Client: My target is a response regulator from Aliikangiella, possibly just one domain of it.

Target sequence: MHLLVADDNEINLRVACAYLKALGIPAESIHTASNGREATELCDQQDFDLIFMDIQMPEVDGIEATRQILKNKEIKPAIVALTANTSEEAEREYRKAGMQMVLHKPVNKSAFMSALKLAQTT

Starting minibinder: QSPEEILEDISDEFDILLPIAEESGFEEEDYETFFKDIVERAAKYGGKAEVMRMLSKLEKVNPELAKVFAKAIAKVLNQ

Predicted starting complex, target first:
């Protein structure tokens, strides 16, 4: 299983990687991006099974990155939103863009486990 | 899942953060949301002793962040 974590906050990337490793994901299977442009560029270079996508990133936000990735990829990753926004309207918007799950920040270990189970069943 | 198992999971989550807290280069505000979440979840299951042990561990590796964690404890347990 190959994963991408996209977040413009470095501590969020470090914490996510630490939880994913604790959940049994090999370090070499975890890739990181610090913005939406980098996330789309990595997707152009390889296929990911699961992407954790921060919504609020500068230049290319997570919604725009998701649309570009799902438009351009023959083999589509599962994309999970990471957001501080708890509104139902925002959640509907993320799902309309093609995101399969929404995780609310701060994202804890059990939330990452739930997303991993989703990717394994599809 | 019993309250004891939930508190153990929360303690394991905290222990995962400790090596990150030893590193320089991250600001106190970067940790605040993680600490608040840990303390709130532990308090829900009566985990005051677990939270104080977390504080002791953090004091040994990063005393300045331990002050941030102590403030989170005070806000949650006093509210």
């Amino acid at each position: 299983m190959h994963l991408l974590v996209a977040d413009d906050n470095e501590i969020n990337l470090r914490v996510a990687c630490a939880y994913l490793k604790a959940l049994g994901i090999p370090a070499e299977s975890i890739h990181t991006a610090s913005n939406g442009r980098e996330a789309t560029e990595l997707c152009d270079q390889q296929d990911f099974d699961l992407i954790f996508m921060d919504i609020q990133m500068p230049e290319v936000d997570g919604i725009e990155a998701t649309r570009q990735i799902l438009k351009n990829k023959e083999i589509k990753p599962a994309i999970v939103a990471l957001t501080a926004n708890t509104s139902e309207e925002a959640e509907r918007e993320y799902r309309k863009a093609g995101m399969q799950m929404v995780l609310h920040k701060p994202v804890n270990k059990s939330a990452f486990m739930s997303a991993l189970k989703l990717a394994q069943t599809t | 899942q019993s309250p004891e198992e939930i508190l153990e999971d929360i303690s394991d989550e905290f222990d995962i953060l400790l090596p990150i807290a030893e590193e320089s280069g991250f600001e106190e505000e970067d940790y605040e949301t993680f600490f608040k979440d840990i303390v709130e979840r532990a308090a829900k299951y009566g985990g005051k002793a677990e939270v104080m042990r977390m504080l002791s561990k953090l004091e040994k590796v990063n005393p300045e962040l331990a002050k941030v964690f102590a403030k989170a404890i005070a806000k949650v347990l006093n509210q």

How does the binder sit?

Consultant: Its first helix lays E13, I16, L17 and I20 across the target's helical R14, V15, A18, Y19, A22 and K109. In the following loop, E23 forms a salt bridge with target R14, and F26 covers target E10 and I11. The second helix meets target I11, V15, P106 and N108. All structures and binding effects here are predictions and may be mistaken.

Client: Binder I16 rests against target A18, Y19 and A22, while E23 pairs with R14. How does I16F/E23W compare with the parent sequence?

Consultant: It falls far short in predicted affinity, and no reliable pose emerges. Phenylalanine may crowd the target helix, and tryptophan cannot form the salt bridge; either could be responsible.

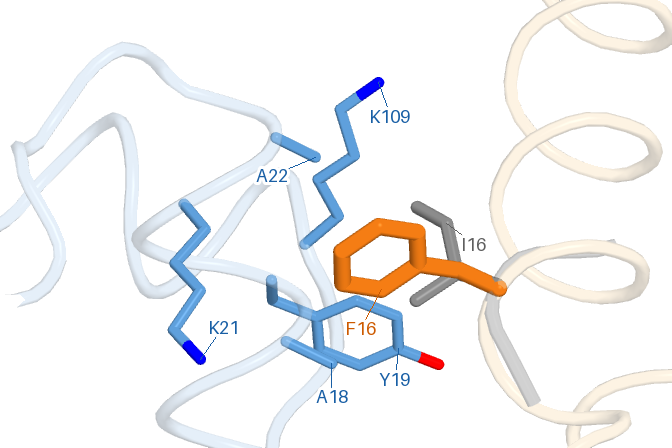
I16F overlaid on the parent's pose near target A18, Y19 and A22, with the old side chain gray, the new orange and target residues blue. The close-ups each come from a single predicted structure, whose polar contacts are dashed; the text counts only contacts that most of the models share.

Client: Binder E13 touches target Y19 and K109, D30 touches I11, and D37 touches P106. Say what E13Q/D30N/D37E does to the interaction.

Consultant: It greatly loosens the modelled interaction. The binder shifts: Q13 moves to target P106, N30 adds a backbone hydrogen bond with N9, and L17 leaves V15. Removing the negative charge near target K109 may contribute.

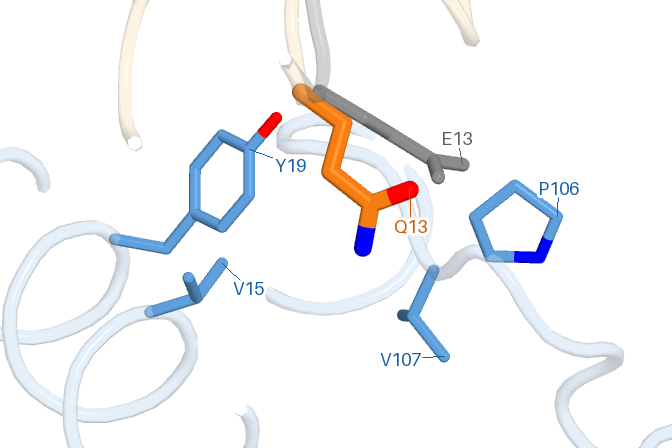
E13Q near target Y19 and P106, with the old binder overlaid on the new pose.

Client: Binder E23 pairs with target R14, and R41, in the second helix, meets N108. Is E23T/R41L a help, a hindrance or neither?

Consultant: A large predicted hindrance. T23 finds no lasting partner, L41 only grazes target P106, and the binder moves, pulling E13 off Y19 and K109. The two long, charged side chains may help set its orientation.

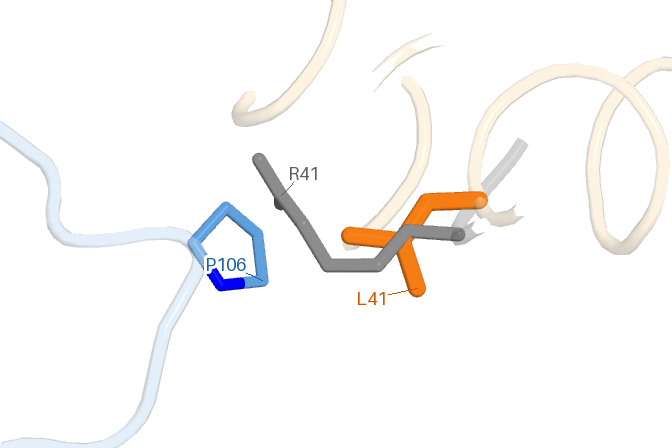
R41L beside target P106, with the old binder overlaid on the new pose.

Client: Binder I20, in the first helix, lies against target R14 and V15. Describe the change in predicted affinity from I20V.

Consultant: Predicted affinity rises, so this becomes the parent sequence. V20 keeps target R14, while I16 gains K109, L17 gains Y19 and F34 gains I11, although E23's salt bridge is lost. Trimming one carbon may let the neighboring hydrophobic side chains seat better.

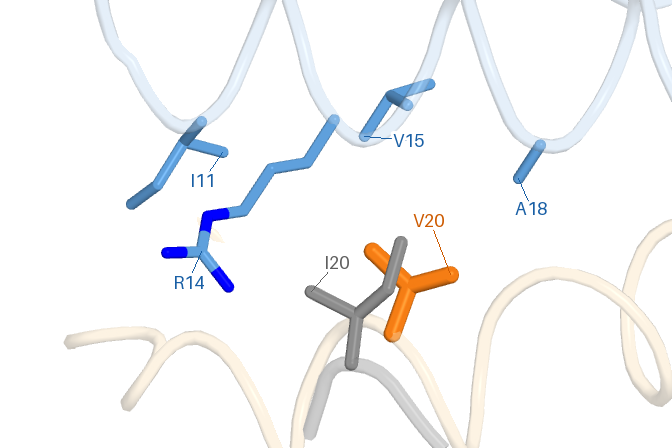
I20V beside target I11, R14, V15 and A18.

Client: Binder E13 touches target Y19 and K109, E22 has no regular partner, and I38 brushes Y19. Does E13D/E22L/I38V outperform the parent?

Consultant: No, it is predicted to underperform badly. D13 hydrogen-bonds to target Y19, but L22 and V38 engage nothing, and F34 loses I11 and V15. Shrinking I38 might remove support for the second helix.

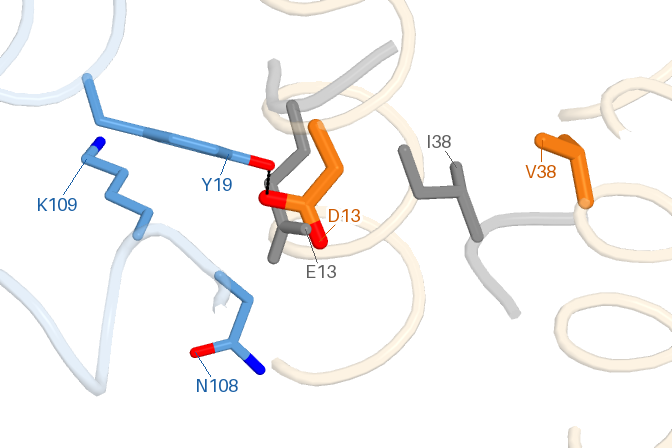
E13D and I38V near target Y19, N108 and K109.

Client: How does E13D alone compare, changing just that contact with target Y19 and K109?

Consultant: It falls short in the prediction, though less severely. D13 stays against target Y19 and hydrogen-bonds to the K109 backbone, while F34 loses I11. The contacts don't clearly explain the decline, but the previous variant's other mutations apparently added harm.

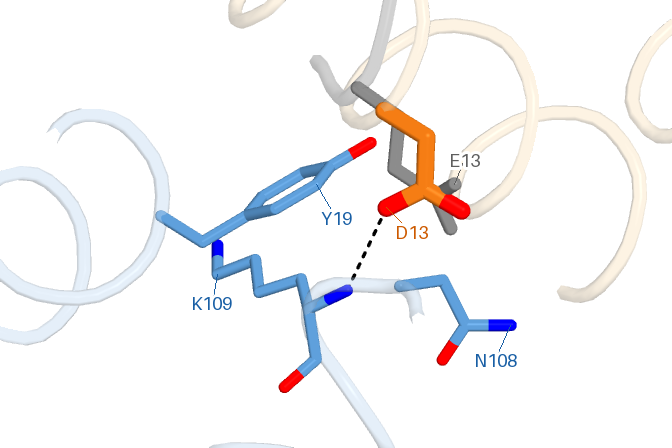
E13D beside target Y19, N108 and K109.

Client: Binder F26 covers target I11 from the loop, and R41 grazes N108. What does F26N/R41Y do?

Consultant: It sharply loosens the predicted interaction. N26 leaves the interface, Y41 settles on target P106, and the shifted binder loses I16's contacts with A22 and K109. Small, polar asparagine is probably a poor cover for I11, though tyrosine may share the blame.

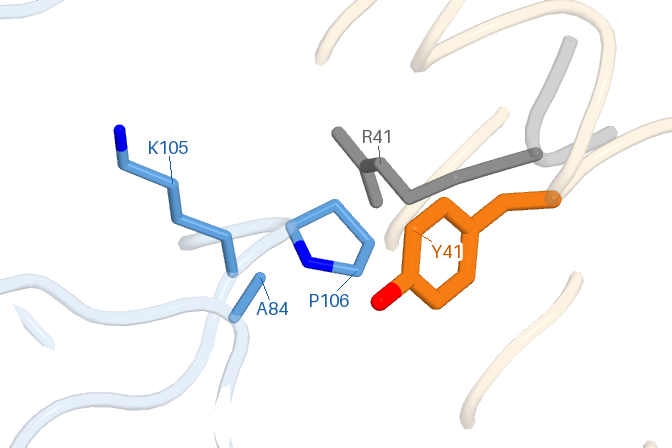
R41Y near target K105 and P106, with the old binder overlaid on the new pose.

Client: Binder I16 touches target A18, Y19, A22 and K109, and L17 touches V15 and Y19. What is your verdict on I16Y/L17I?

Consultant: A major hindrance, as computed, with no dependable pose. Both variants with a ring at 16 fare badly, suggesting limited room there, although isoleucine's branching at 17 could also disturb the fit.

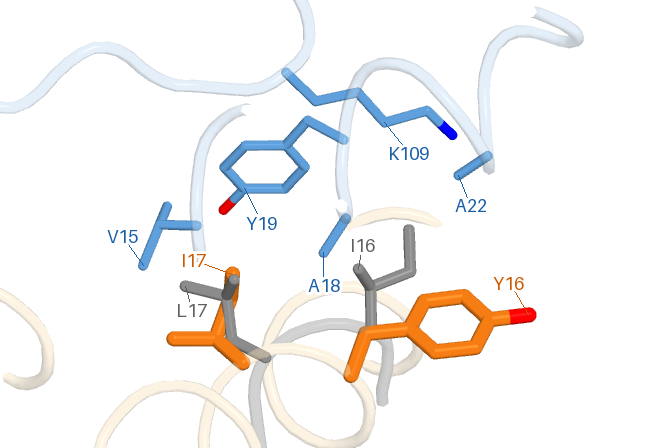
I16Y and L17I overlaid on the parent's pose near target V15, A18, Y19 and A22.

Client: Binder E13 meets target Y19 and K109, F26 meets I11, and F34, in the second helix, spans I11, V15 and P106. How does affinity change with E13D/F26E/F34H?

Consultant: Predicted affinity falls. D13 bonds to the target's K109 backbone, E26 disengages, and H34 trades I11 for a hydrogen bond to N12. Less hydrophobic cover may hurt, but E13D alone also loses ground, so the cause is uncertain.

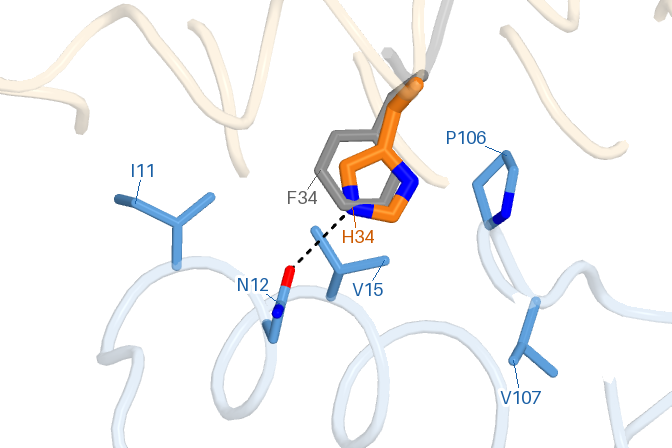
F34H among target I11, N12, V15 and P106.

Client: Binder D12, in the first helix, forms a salt bridge with target K109, E23 currently lacks a partner, and D30 touches I11. Does D12R/E23D/D30E outperform the parent?

Consultant: No, it is expected to bind far more weakly, and its placement is unresolved. Arginine facing target K109 plausibly turns attraction into repulsion, though the other mutations may matter too.

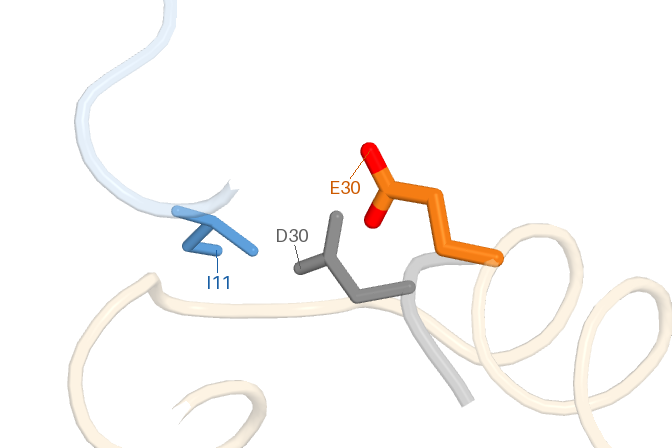
D30E overlaid on the parent's pose beside target I11.

Client: Binder E13 touches target Y19 and K109, loop residue S24 skims I11 and R14, and Y31 makes no lasting contact. How does E13D/S24E/Y31F compare?

Consultant: It outperforms the parent in predicted affinity and replaces it. D13 bonds to the target's K109 backbone, E24 lies against I11 and forms a salt bridge with R14, and F31 has no regular partner. Since E13D alone was unfavorable, the gain presumably depends on S24E, Y31F or both; the new charge pair is a plausible source.

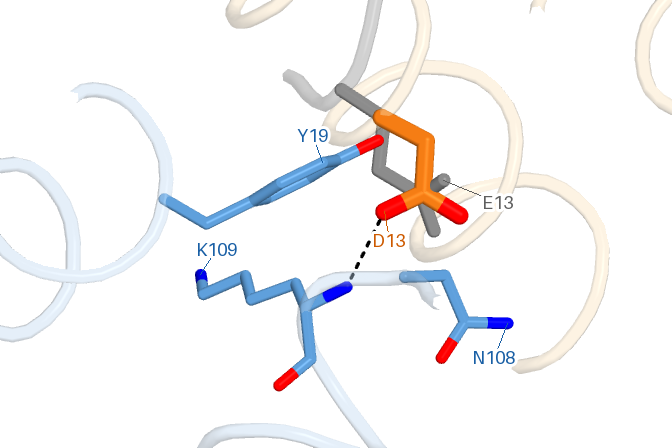
E13D near target Y19, N108 and K109.

Client: Binder D12 pairs with target K109. Say what D12E does.

Consultant: Nothing notable; the modelled interaction holds, and the parent stays. E12 keeps the salt bridge, probably because flexible lysine accommodates either length of acid.

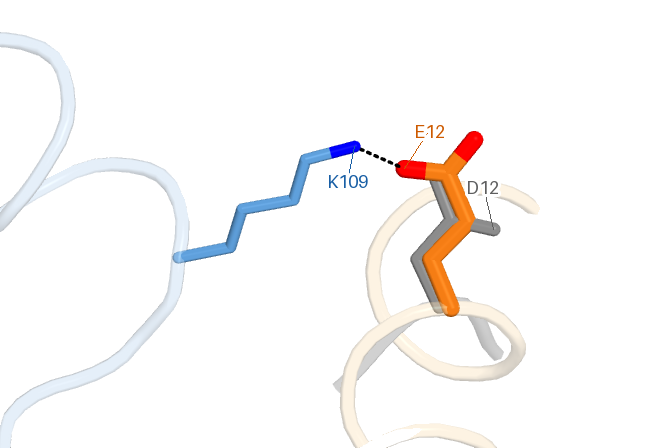
D12E beside target K109.

Client: Binder D13 bonds to the target's K109 backbone, L17 touches V15 and Y19, and D30 brushes I11. Does D13E/L17F/D30M help or hinder?

Consultant: It is predicted to hinder greatly, and gives no trustworthy pose. Glutamate at 13 served in earlier parents, so suspicion falls more on M30 or on crowding by F17.

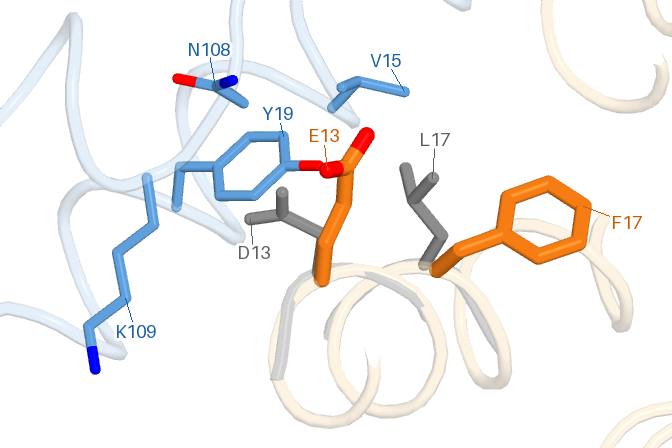
D13E and L17F overlaid on the parent's pose near target V15, Y19 and K109.

Client: Binder D12 pairs with target K109, F34 touches I11 and V15, and D37 grazes P106. Describe the effect of D12Q/F34W/D37F.

Consultant: Predicted affinity falls steeply. Q12 hardly reaches target K109. W34 hydrogen-bonds to N12 and contacts V15, P106 and V107, and F37 meets P106, but L17 loses Y19. The added bulk may displace the first helix.

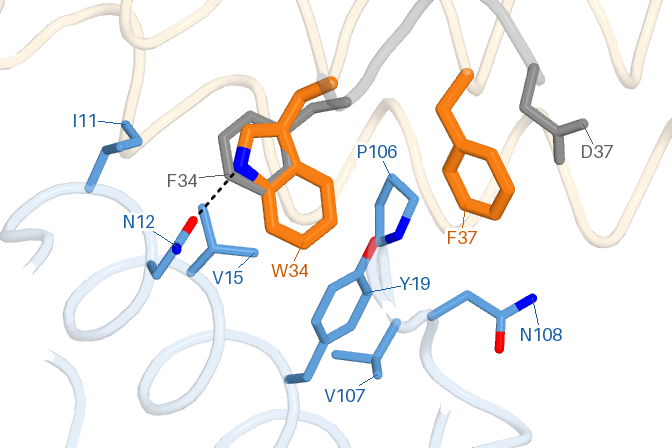
F34W and D37F near target N12, V15, P106 and V107.

Client: Binder D13 bonds to the target's K109 backbone, and R41 just reaches N108. Does D13N/R41Q outperform the parent?

Consultant: No, the prediction is far poorer, with no convincing pose. Both mutations swap a charge for a neutral amide. An acid may suit the backbone beside K109 better, but the two effects can't be separated.

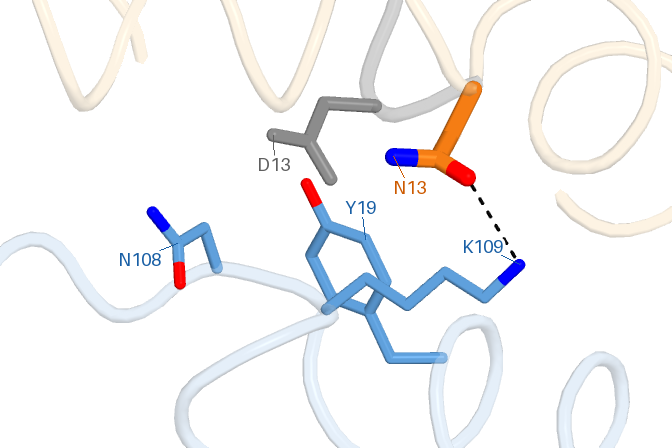
D13N near target Y19, N108 and K109.

Client: Binder V20 now skims target R14, V15 and A18, F34 touches I11 and V15, and D37 grazes P106. How does V20E/F34Y/D37E compare?

Consultant: It closely matches the parent in predicted affinity and isn't adopted. E20 takes over the salt bridge to target R14 from E24, Y34 exchanges I11 for P106 and a hydrogen bond to N12, and E37 still grazes P106. These trades may cancel out.

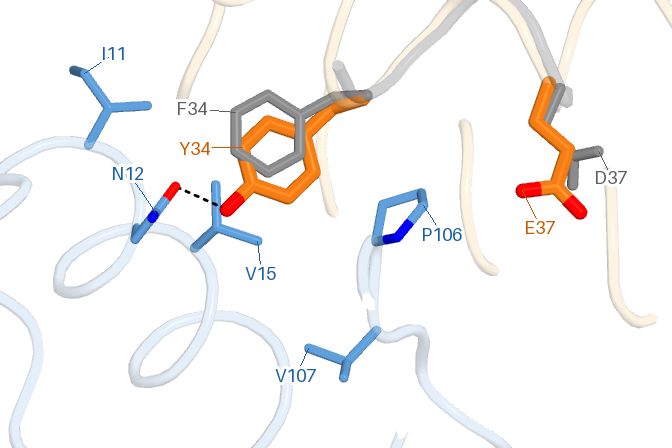
F34Y and D37E near target I11, N12, V15 and P106.

Client: Binder D12 pairs with target K109, while E28, in the second helix, has no regular partner. What does D12S/E28A do?

Consultant: It tightens the predicted interaction, giving a new parent sequence. S12 hydrogen-bonds to target K109, so a salt bridge appears dispensable there. A28 stays off the target, while F26 gains E10 and R14. Alanine may stabilize the helix, but neither mutation can be credited alone.

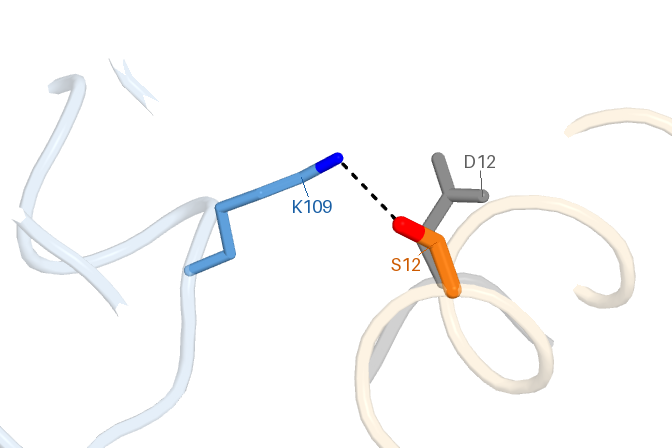
D12S beside target K109.

Client: Binder D13 touches target Y19 and bonds to the K109 backbone. Your verdict on D13Y?

Consultant: A large predicted hindrance. Y13 spreads over target V15, Y19 and P106, but the backbone bond disappears, S12 loses K109, I16 loses A22 and L17 loses V15. The ring seems to gain its contacts at its neighbors' expense.

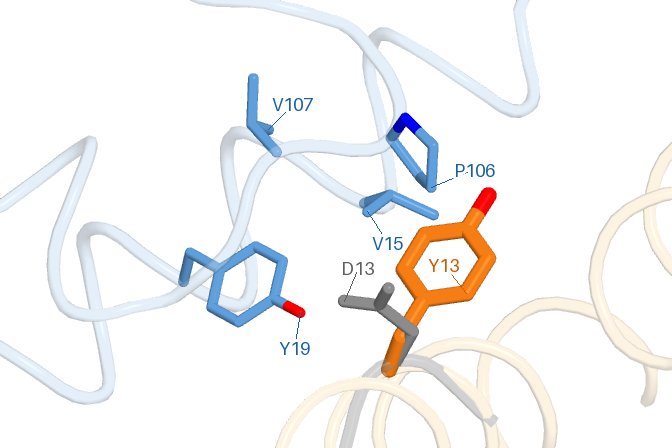
D13Y near target V15, Y19 and P106, with the old binder overlaid on the new pose.

Client: Binder S12 bonds to target K109, L17 touches V15 and Y19, and R41 meets N108. How does affinity change with S12K/L17Y/R41L?

Consultant: Predicted affinity plunges, and no pose is credible. Repulsion between K12 and target K109, crowding at 17 and losing R41 could each contribute.

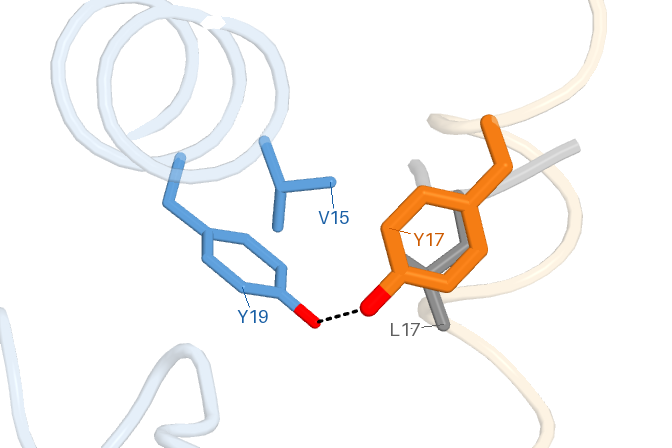
L17Y beside target V15 and Y19.

Client: Which design comes out best overall?

Consultant: The one carrying D12S/E13D/I20V/S24E/E28A/Y31F. It is predicted to bind far better than the start, with a confidently modelled interface.

Final sequence: QSPEEILEDISSDFDILLPVAEEEGFEAEDFETFFKDIVERAAKYGGKAEVMRMLSKLEKVNPELAKVFAKAIAKVLNQ

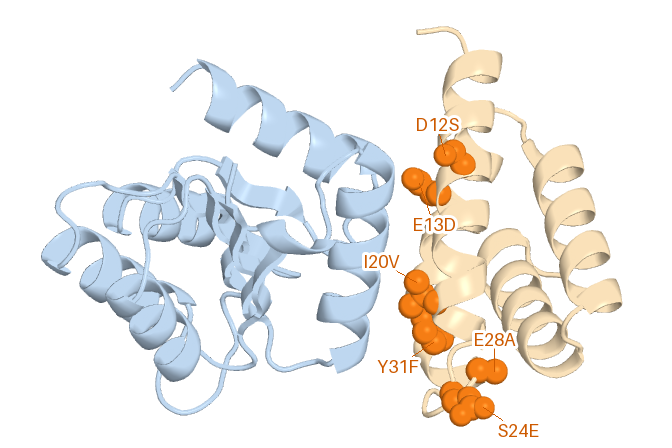
The final complex, target pale blue and binder pale orange, with side chains that differ from the start as orange spheres.

Client: What does this target want from a binder?

Consultant: The predictions favor moderately sized hydrophobic side chains along the first helix: I16 against target A18, Y19 and A22, L17 against V15 and Y19, and valine rather than isoleucine at 20. Binder F26, F31 and F34 cover target I11, with F34 also reaching V15 and P106; tyrosine at 34 is tolerated in one combination.

Around that patch, they favor acids near target R14, where E23 supplies the final salt bridge, though positions 20 and 24 can also form one. Near target K109, they favor serine or an acid at 12 and an acid at 13, with the better length depending on the other mutations. Binder T33 and D37 border target P106, and R41 meets N108.

The clearest thing to avoid is tyrosine at 13. Rings at 16 or 17, positive charge at 12, polar replacements for F26 and loss of R41 also accompany weaker predicted binding, but only alongside other mutations, so those warnings are less certain.